# Tuning a minibinder against a DUF4920 domain-containing protein

The target is a DUF4920 domain-containing protein from Bacteroidota.

Target sequence: MKKILATLAFATSALLFAQKSEIPEAVIGQQYGAGVSDAEVFNVYDTAQLAKELSEKDKLENIVLKAKVTAVCEKKGCWLTLKNDGGETVFVKMKDYAFFLPQSIIGKTVLMTADAERKETSVDELRHYAKDAKKSAEEIAKITKPKKEIRVLARGIKVVS

Starting binder sequence: SEEEDEELEELLEFMEEMKEEFLEMIDEAAEEGDEDELMTLMIMYMMFMQDMREEIRRRMRRRRRRQ

Co-folded model of the target and the binder:
Amino acid sequence: MKKILATLAFATSALLFAQKSEIPEAVIGQQYGAGVSDAEVFNVYDTAQLAKELSEKDKLENIVLKAKVTAVCEKKGCWLTLKNDGGETVFVKMKDYAFFLPQSIIGKTVLMTADAERKETSVDELRHYAKDAKKSAEEIAKITKPKKEIRVLARGIKVVS
Amino acid sequence: SEEEDEELEELLEFMEEMKEEFLEMIDEAAEEGDEDELMTLMIMYMMFMQDMREEIRRRMRRRRRRQ
């Protein structure tokens, strides 16, 4: 699957089963997806630098981001969030859902190769999403502010600490 | 083909499992009153569902071309 032929969508499905059954624990040096080679590590962003650059540009492509993982989705490990104290929410999805992460990565600092963009979701959009998620009218009425977040699309991840 | 049908079934199962996880997390965040987490989860849920709808449409187009 990691060969060039594995860029096809059905290879993603096969990878889902293999990675779930064989997801290695997040020890220092462990890599996921395309990984992060030493040659790729230059001009590394932290989450504060990322947020600053995204205030000036709509999107950053082909960056290296270093950040602490704060959460990973429990069942599949296909999404994660990053520590950004006092700042916008930063969440990460894996490109094409091609690889997954173990729960042991929570609290680790990782390098990742990625694209990133800032998005704002309006109150009207959030209320629509809440209706789709079957929230009550009372719950929907509590949604009064738009939500800003940084969305990261990761191609490779390496545990560094 | 039988391989394409199996792959589509696997994708649909993955979609349903993740949908269940998202809706559970959304319910928990709403009960706890954590507005930022709730909004983040709703956004991630809608992005996931959009990704899945697009992939399903792509696979259905492939099946029609083969028929």

All structures and binding effects here are computed, so they are plausible estimates rather than measurements.

## Aromatic contacts and the Lys76 loop of the target

The starting binder serves as the template, the design to which mutations are added until a variant surpasses it. The first variant has valine in place of Met18, isoleucine in place of Phe22, serine in place of Glu35 and tryptophan in place of Thr40. Computed binding goes down. In the template, Met18 rests on target Lys76 and Cys78, Phe22 on target Trp79 and Thr40 on target Thr89. The variant has no reliable placement, so lost packing and added bulk are both possible causes.

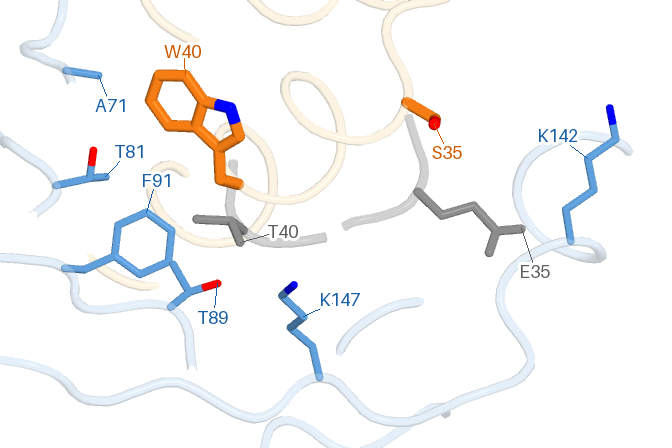
Tryptophan in place of Thr40 and serine in place of Glu35 near target Thr89, Lys142 and Lys147, with old side chains gray, new ones orange and target residues blue. Here and below, any dashes link polar atoms that lie close in one sampled model; some don't hold up in repeat predictions, and the text doesn't count them.

Asparagine in place of Phe48, on its own, is predicted to diminish binding. The original ring lies against target Tyr97, and without it the binder's position becomes uncertain. A small polar amide probably cannot replace that aromatic surface.

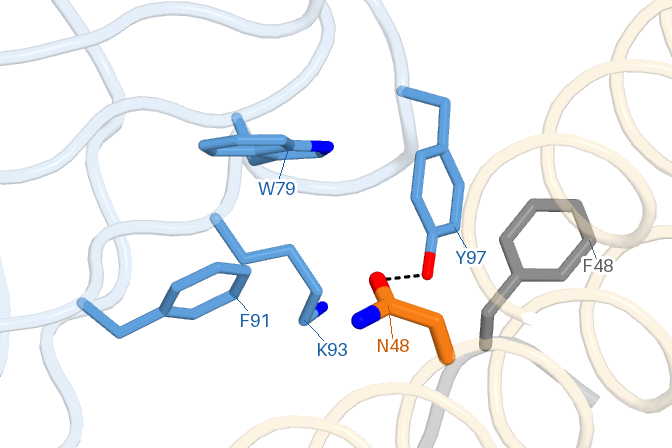
Asparagine in place of Phe48, with target Trp79, Phe91, Lys93 and Tyr97.

The next variant carries glutamine in place of Glu10, tryptophan in place of Glu17, glutamine in place of Met39 and serine in place of Arg59. The predicted effect is strongly negative, and no dependable complex emerges. In the template, Glu17 forms a salt bridge with target Lys76, while Met39 sits against target Leu126 and Lys147. These are likelier culprits than positions 10 and 59, which make little or no contact.

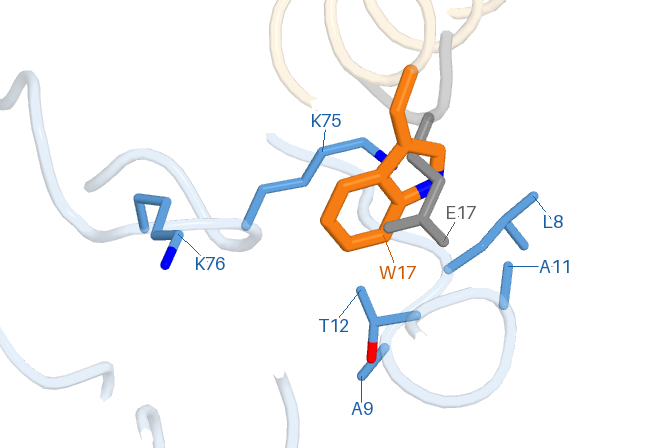
Tryptophan in place of Glu17, with target residues including Lys75 and Lys76.

Glutamate in place of Phe14, valine in place of Ile43, glutamate in place of Gln50 and arginine in place of Met60 are together expected to hurt binding. Position 14 trades packing against target Lys76, Tyr97 and Phe100 for a salt bridge with target Lys20. The shorter Val43 still meets target Phe91, Lys147 and Glu149 but loses Thr121, Leu126 and Tyr129. The binder shifts, gaining some packing elsewhere while its Asp36 loses a salt bridge with target Lys147. Positions 50 and 60 make no lasting contact, so reduced packing at 14 and 43 is a plausible cause.

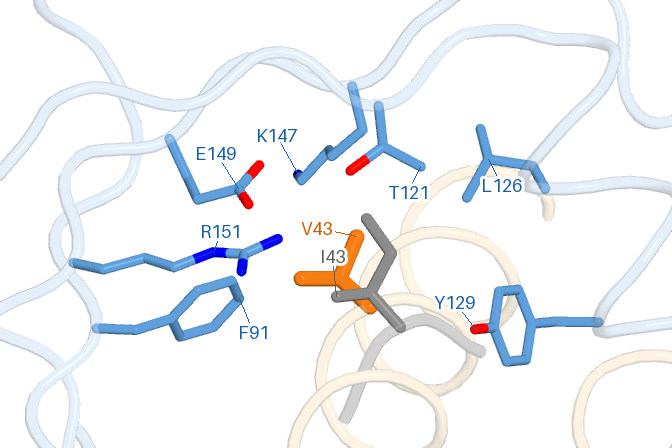
Valine in place of Ile43, with target Phe91, Thr121, Leu126 and Tyr129.

With only arginine in place of Glu17, the binder underperforms the template in silico. The salt bridge to target Lys76 gives way to two neighboring positive charges, which suggests that an attraction has become a repulsion.

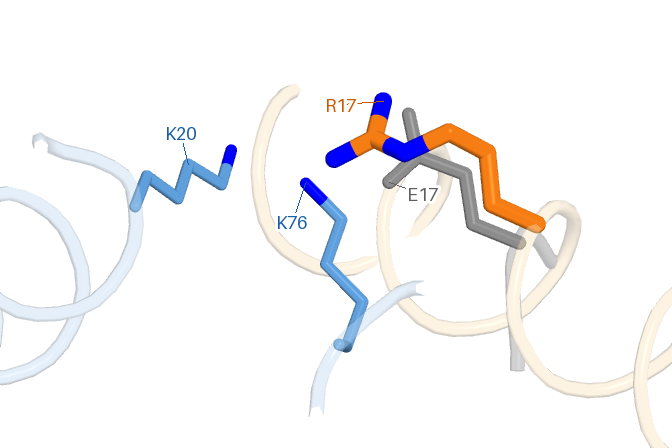
Arginine in place of Glu17, with target Lys20 and Lys76.

Another variant combines histidine in place of Phe14, glycine in place of Ala30, asparagine in place of Asp36 and isoleucine in place of Asp51. Computed binding goes down sharply. The mutations remove the charges that pair Asp36 with target Lys147 and Asp51 with target Lys93, along with the hydrogen bond from Asp51 to target Tyr97. Histidine is also more polar than phenylalanine, and glycine tends to loosen helices. With no trustworthy structure, these effects cannot be separated.

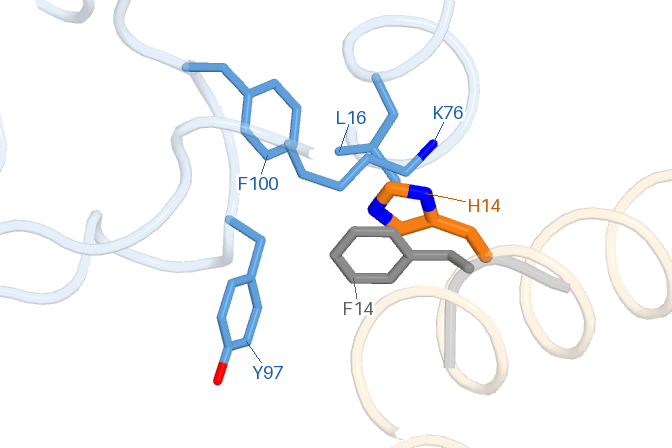
Histidine in place of Phe14, overlaid on the template's pose, with target Lys76, Tyr97 and Phe100.

Valine in place of Phe14, tryptophan in place of Phe22, aspartate in place of Ile43 and phenylalanine in place of Glu55 are predicted to diminish binding greatly. The new contacts are uncertain, but the template's Ile43 nestles among target Phe91, Leu126 and Tyr129, next to Glu149. Burying an acid there, close to another acid, is probably costly, though the size changes at 14 and 22 may contribute.

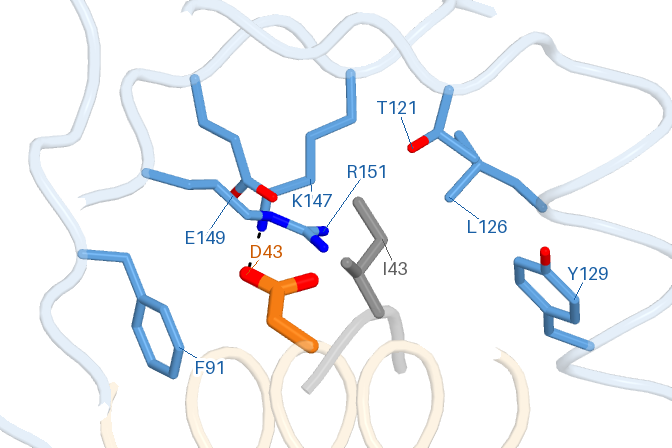
Aspartate in place of Ile43, with target Phe91, Leu126, Tyr129 and Glu149.

Next come tyrosine in place of Phe22, methionine in place of Asp27, lysine in place of Phe48 and asparagine in place of Arg59. This variant underperforms by a wide margin in silico and finds no well-defined position. Methionine cannot keep the salt bridge from Asp27 to target Lys135. Lysine puts a charge where a ring meets target Tyr97, and the result is consistent with that of asparagine at 48.

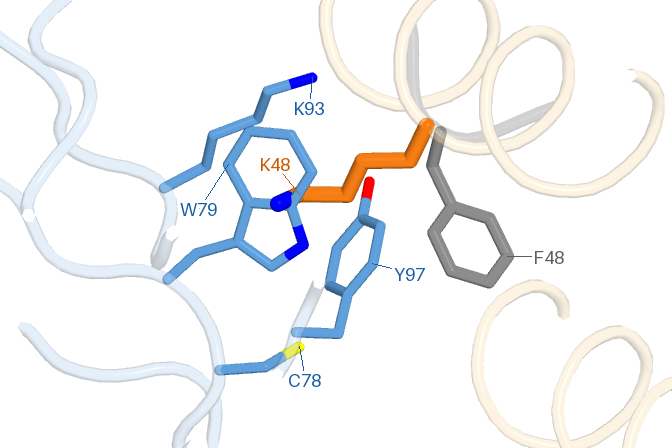
Lysine in place of Phe48, overlaid on the template's pose, with target Trp79, Lys93 and Tyr97.

For tryptophan in place of both Glu17 and Met18, lysine in place of Glu21 and arginine in place of Met46, the predicted effect is large and negative. In the template, Glu21 hydrogen-bonds to the backbone of target Glu74 and Lys75, and Met46 leans on target Tyr129. The variant's geometry is unresolved, but two bulky rings and a positive charge seem poorly suited to the target loop bearing Lys75 and Lys76.

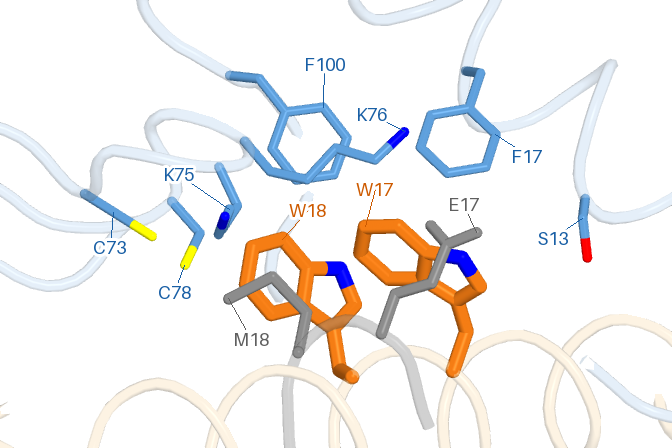
Tryptophan in place of both Met18 and Glu17, with target Cys73, Lys75, Lys76 and Cys78.

Tryptophan in place of Glu20, tyrosine in place of Glu21, tryptophan in place of Phe48 and phenylalanine in place of Met52 are expected to hurt binding severely. Two acids facing the same loop disappear, including the salt-bridge partner of target Lys75, Glu20, and two side chains against target Tyr97 grow. Lost charge pairing and crowding could both matter, although the complex is too uncertain to show either.

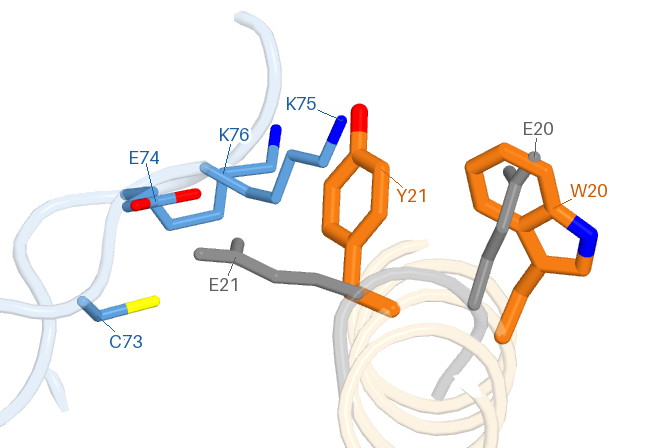
Tyrosine in place of Glu21 and tryptophan in place of Glu20, with target Cys73 through Lys76.

## Target Lys135, Lys147 and the Tyr129 helix

With alanine in place of Ile26, glutamate in place of both Asp27 and Asp36, and threonine in place of Ala30, computed binding goes down. The template's Ile26 contacts target Ala133 and Lys135, while its two aspartates pair with target Lys135 and Lys147. Both charges survive, yet the binder cannot be placed reliably. Alanine may offer too little surface, or the longer acids may fit less well.

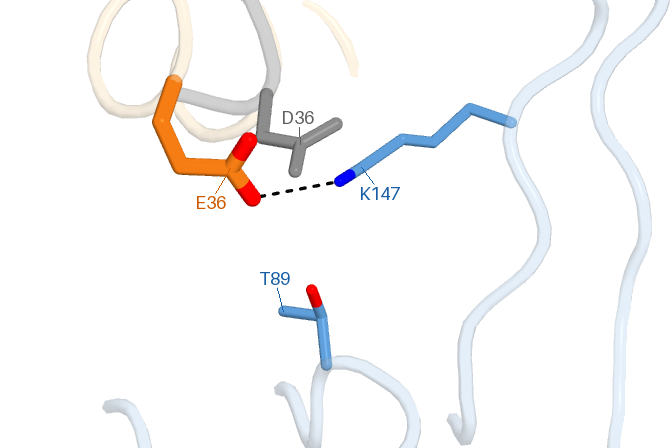
Glutamate in place of Asp36, with target Thr89 and Lys147.

Leucine in place of Glu10, tyrosine in place of Glu21, serine in place of Ile43 and phenylalanine in place of Arg62 have a negative predicted effect. The binder moves, and Leu10 gains packing against target Leu16 and Lys20. Tyr21 keeps the hydrogen bond to the backbone of target Glu74 but not Lys75, and Asp36 loses its salt bridge with target Lys147. Ser43 exchanges broad packing for a hydrogen bond to target Glu149, probably a poor trade.

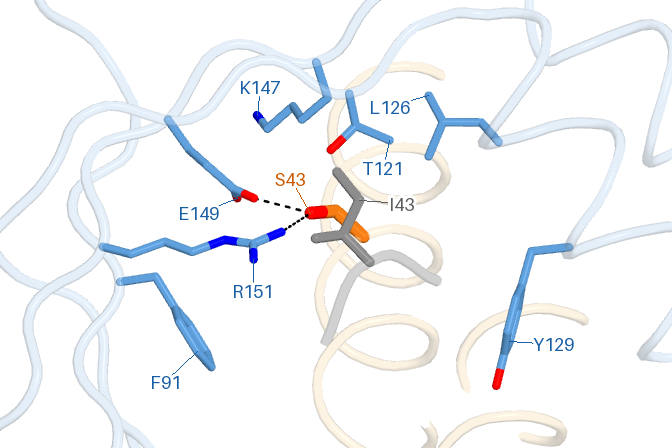
Serine in place of Ile43, with target Phe91, Leu126, Lys147 and Glu149.

The following variant has glutamine in place of Glu21, leucine in place of Asp27, and glutamate in place of both Ala30 and Arg58. It is predicted to diminish binding substantially, with no clear bound arrangement. Leucine cannot form a salt bridge with target Lys135, and neutral glutamine may hold the backbone of target Glu74 and Lys75 less firmly than glutamate.

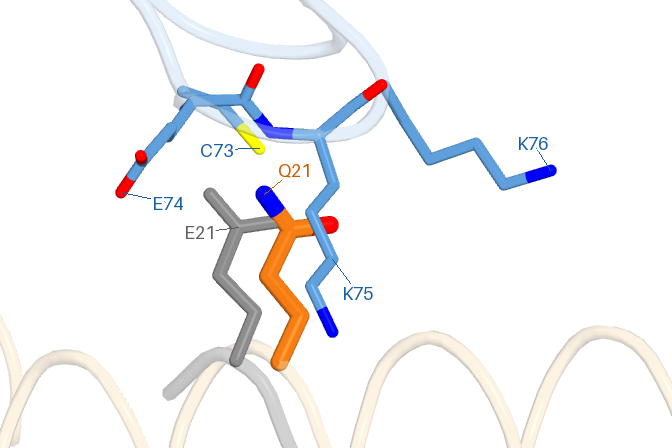
Glutamine in place of Glu21, with target Cys73, Glu74, Lys75 and Lys76.

Glutamine in place of Asp27, as a single mutation, is expected to hurt binding. The side chain still reaches target Lys135, but through a hydrogen bond instead of a salt bridge. The negative charge itself therefore seems valuable.

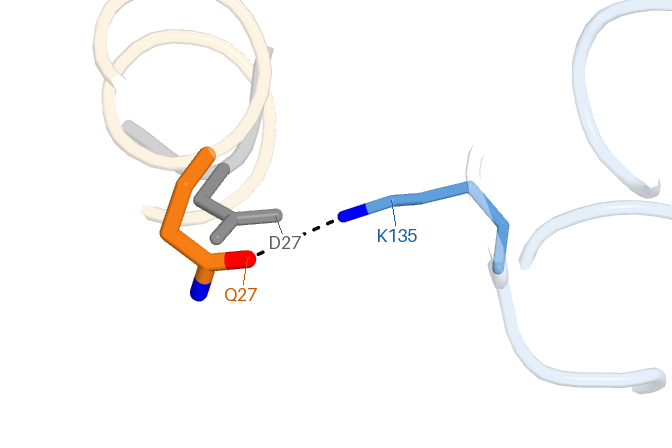
Glutamine in place of Asp27, with target Lys135.

Leucine in place of Met42, also a single mutation, is predicted to boost binding. Both side chains lie against target Tyr129 and Ala130, so the contacts do not explain the gain. Leucine is less flexible and may settle against this helix at a lower cost. This variant becomes the template.

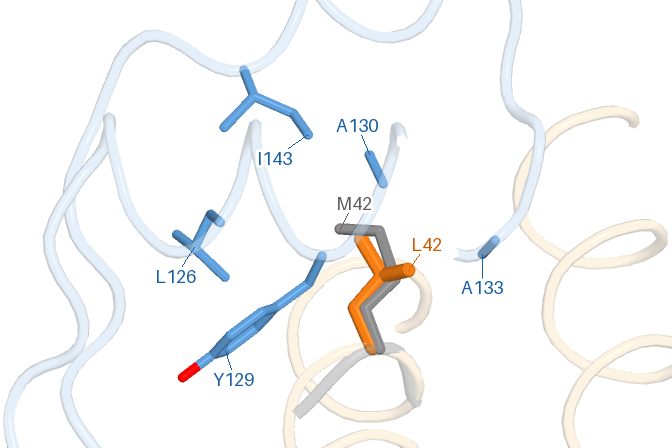
Leucine in place of Met42, with target Leu126, Tyr129, Ala130 and Ala133.

## Around target Tyr97 and Phe100, and the interface edge

On the Leu42 template, lysine in place of Glu35, valine in place of Tyr45, tyrosine in place of Phe48 and glutamine in place of Asp51 send computed binding far down. Glu35 and Tyr45 only graze the target, whereas Phe48 and Asp51 both engage target Tyr97, and Asp51 pairs with target Lys93. Suspicion falls on the latter two positions, though no reliable structure confirms it.

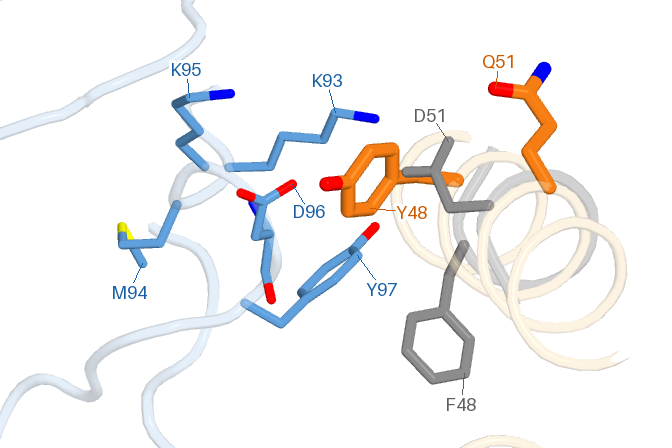
Glutamine in place of Asp51 and tyrosine in place of Phe48, overlaid on the template's pose, with target Lys93 and Tyr97.

Arginine in place of Glu10 leaves predicted binding essentially unchanged and is not kept. A glancing contact with target Lys20 becomes one with target Leu16, and binder Thr40 loses touch with target Thr89. Position 10 appears peripheral enough to tolerate a charge reversal.

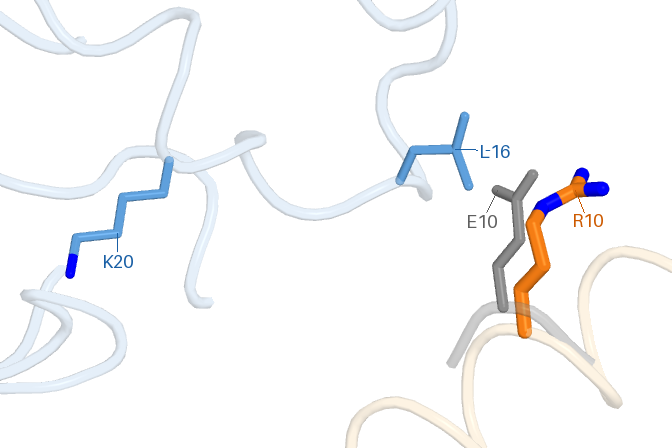
Arginine in place of Glu10, with target Leu16 and Lys20.

A variant with leucine in place of Glu10, methionine in place of Phe14, glutamate in place of Met18 and phenylalanine in place of Met44 underperforms heavily in silico. Leu10 makes no stable contact, and Met14 gains target Lys76 and Cys78 but loses Tyr97. Glu18 hydrogen-bonds to the backbone of target Lys76, yet brings a charge against target Cys73 and Cys78. Phe44 gains target Thr81 and Thr89 but leaves Trp79, while binder Ile43 loses target Phe91. A partly buried charge and disturbed aromatic packing may outweigh the new contacts.

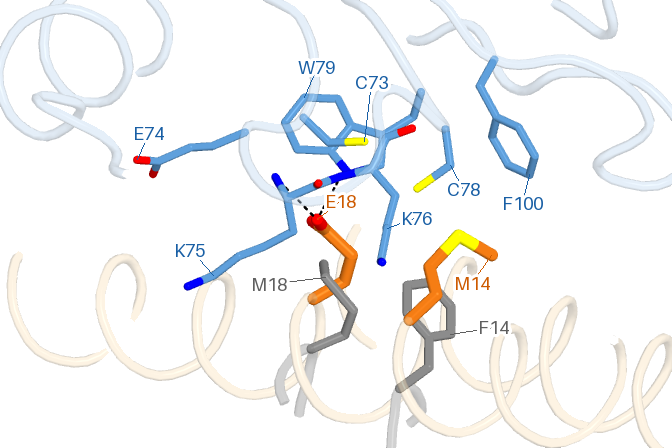
Glutamate in place of Met18 and methionine in place of Phe14, with target Cys73, Lys76, Cys78 and Phe100.

A variant with arginine in place of Glu6, leucine in place of Phe14, phenylalanine in place of Met46 and histidine in place of Glu55 outperforms the template in silico. Leu14 keeps target Tyr97 and Phe100 while adding Lys76 and Cys78. His55 packs against target Asp96 and Tyr97 and hydrogen-bonds to the Asp96 backbone, where glutamate has no lasting contact. Phe46 meets target Tyr129 and Asp132, as methionine does, and Arg6 has no steady partner.

Elsewhere, binder Glu35, Thr40 and Phe48 gain contacts with target Lys142, Lys147 and Trp79, respectively. Binder Met18 and Leu23 lose target Lys76 and Ala133, and Glu21 loses its hydrogen bond to the target's Lys75 backbone. Leu14 and His55 are plausible contributors, but neither is tested alone. All four mutations are carried forward.

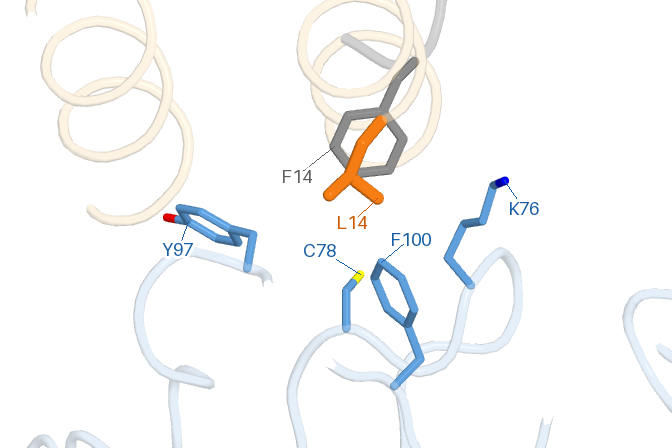
Leucine in place of Phe14, with target Lys76, Cys78, Tyr97 and Phe100.

## The whole interface

The best design combines Arg6, Leu14, Leu42, Phe46 and His55, and it far outperforms the starting binder in silico.

Final binder sequence: SEEEDRELEELLELMEEMKEEFLEMIDEAAEEGDEDELMTLLIMYFMFMQDMREHIRRRMRRRRRRQ

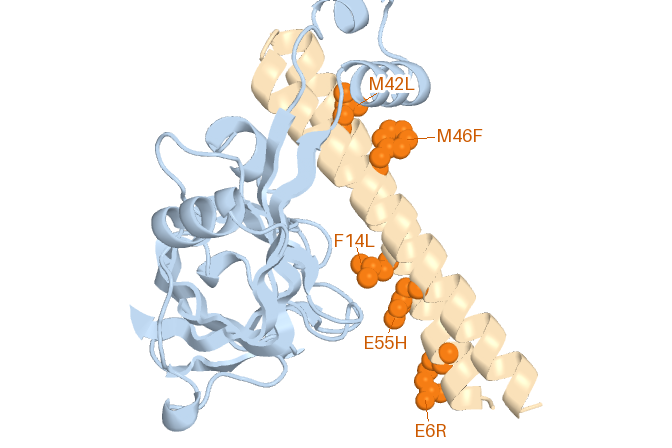
The final complex, with the target pale blue, the binder pale orange and side chains that differ from the start as orange spheres.

The predictions favor a hydrophobic face spread over two binder helices. On the first, Leu14 and Met18 cover the area around target Cys78, while Phe22 and Met25 meet target Trp79. On the second, Ile43, Met44, Met47 and Phe48 gather around target Phe91, with Phe48 also reaching Tyr97, and Leu42 and Phe46 lie on target Tyr129. Single mutations support leucine over methionine at 42 and phenylalanine over asparagine at 48. The case for a substantial nonpolar residue at 18 and 43 rests on combined mutations.

Around this face, the predictions favor acids opposite the target's lysines: Glu17 by Lys76, Glu20 by Lys75, Asp27 by Lys135, Asp36 by Lys147 and Asp51 by Lys93, with the most direct evidence at 17 and 27. Binder Glu21 and His55 add hydrogen bonds to the target's loop backbone. Designs tend to fare worse in silico when they neutralize or reverse those acids, put polar or charged groups into the hydrophobic face, or add several bulky rings at once.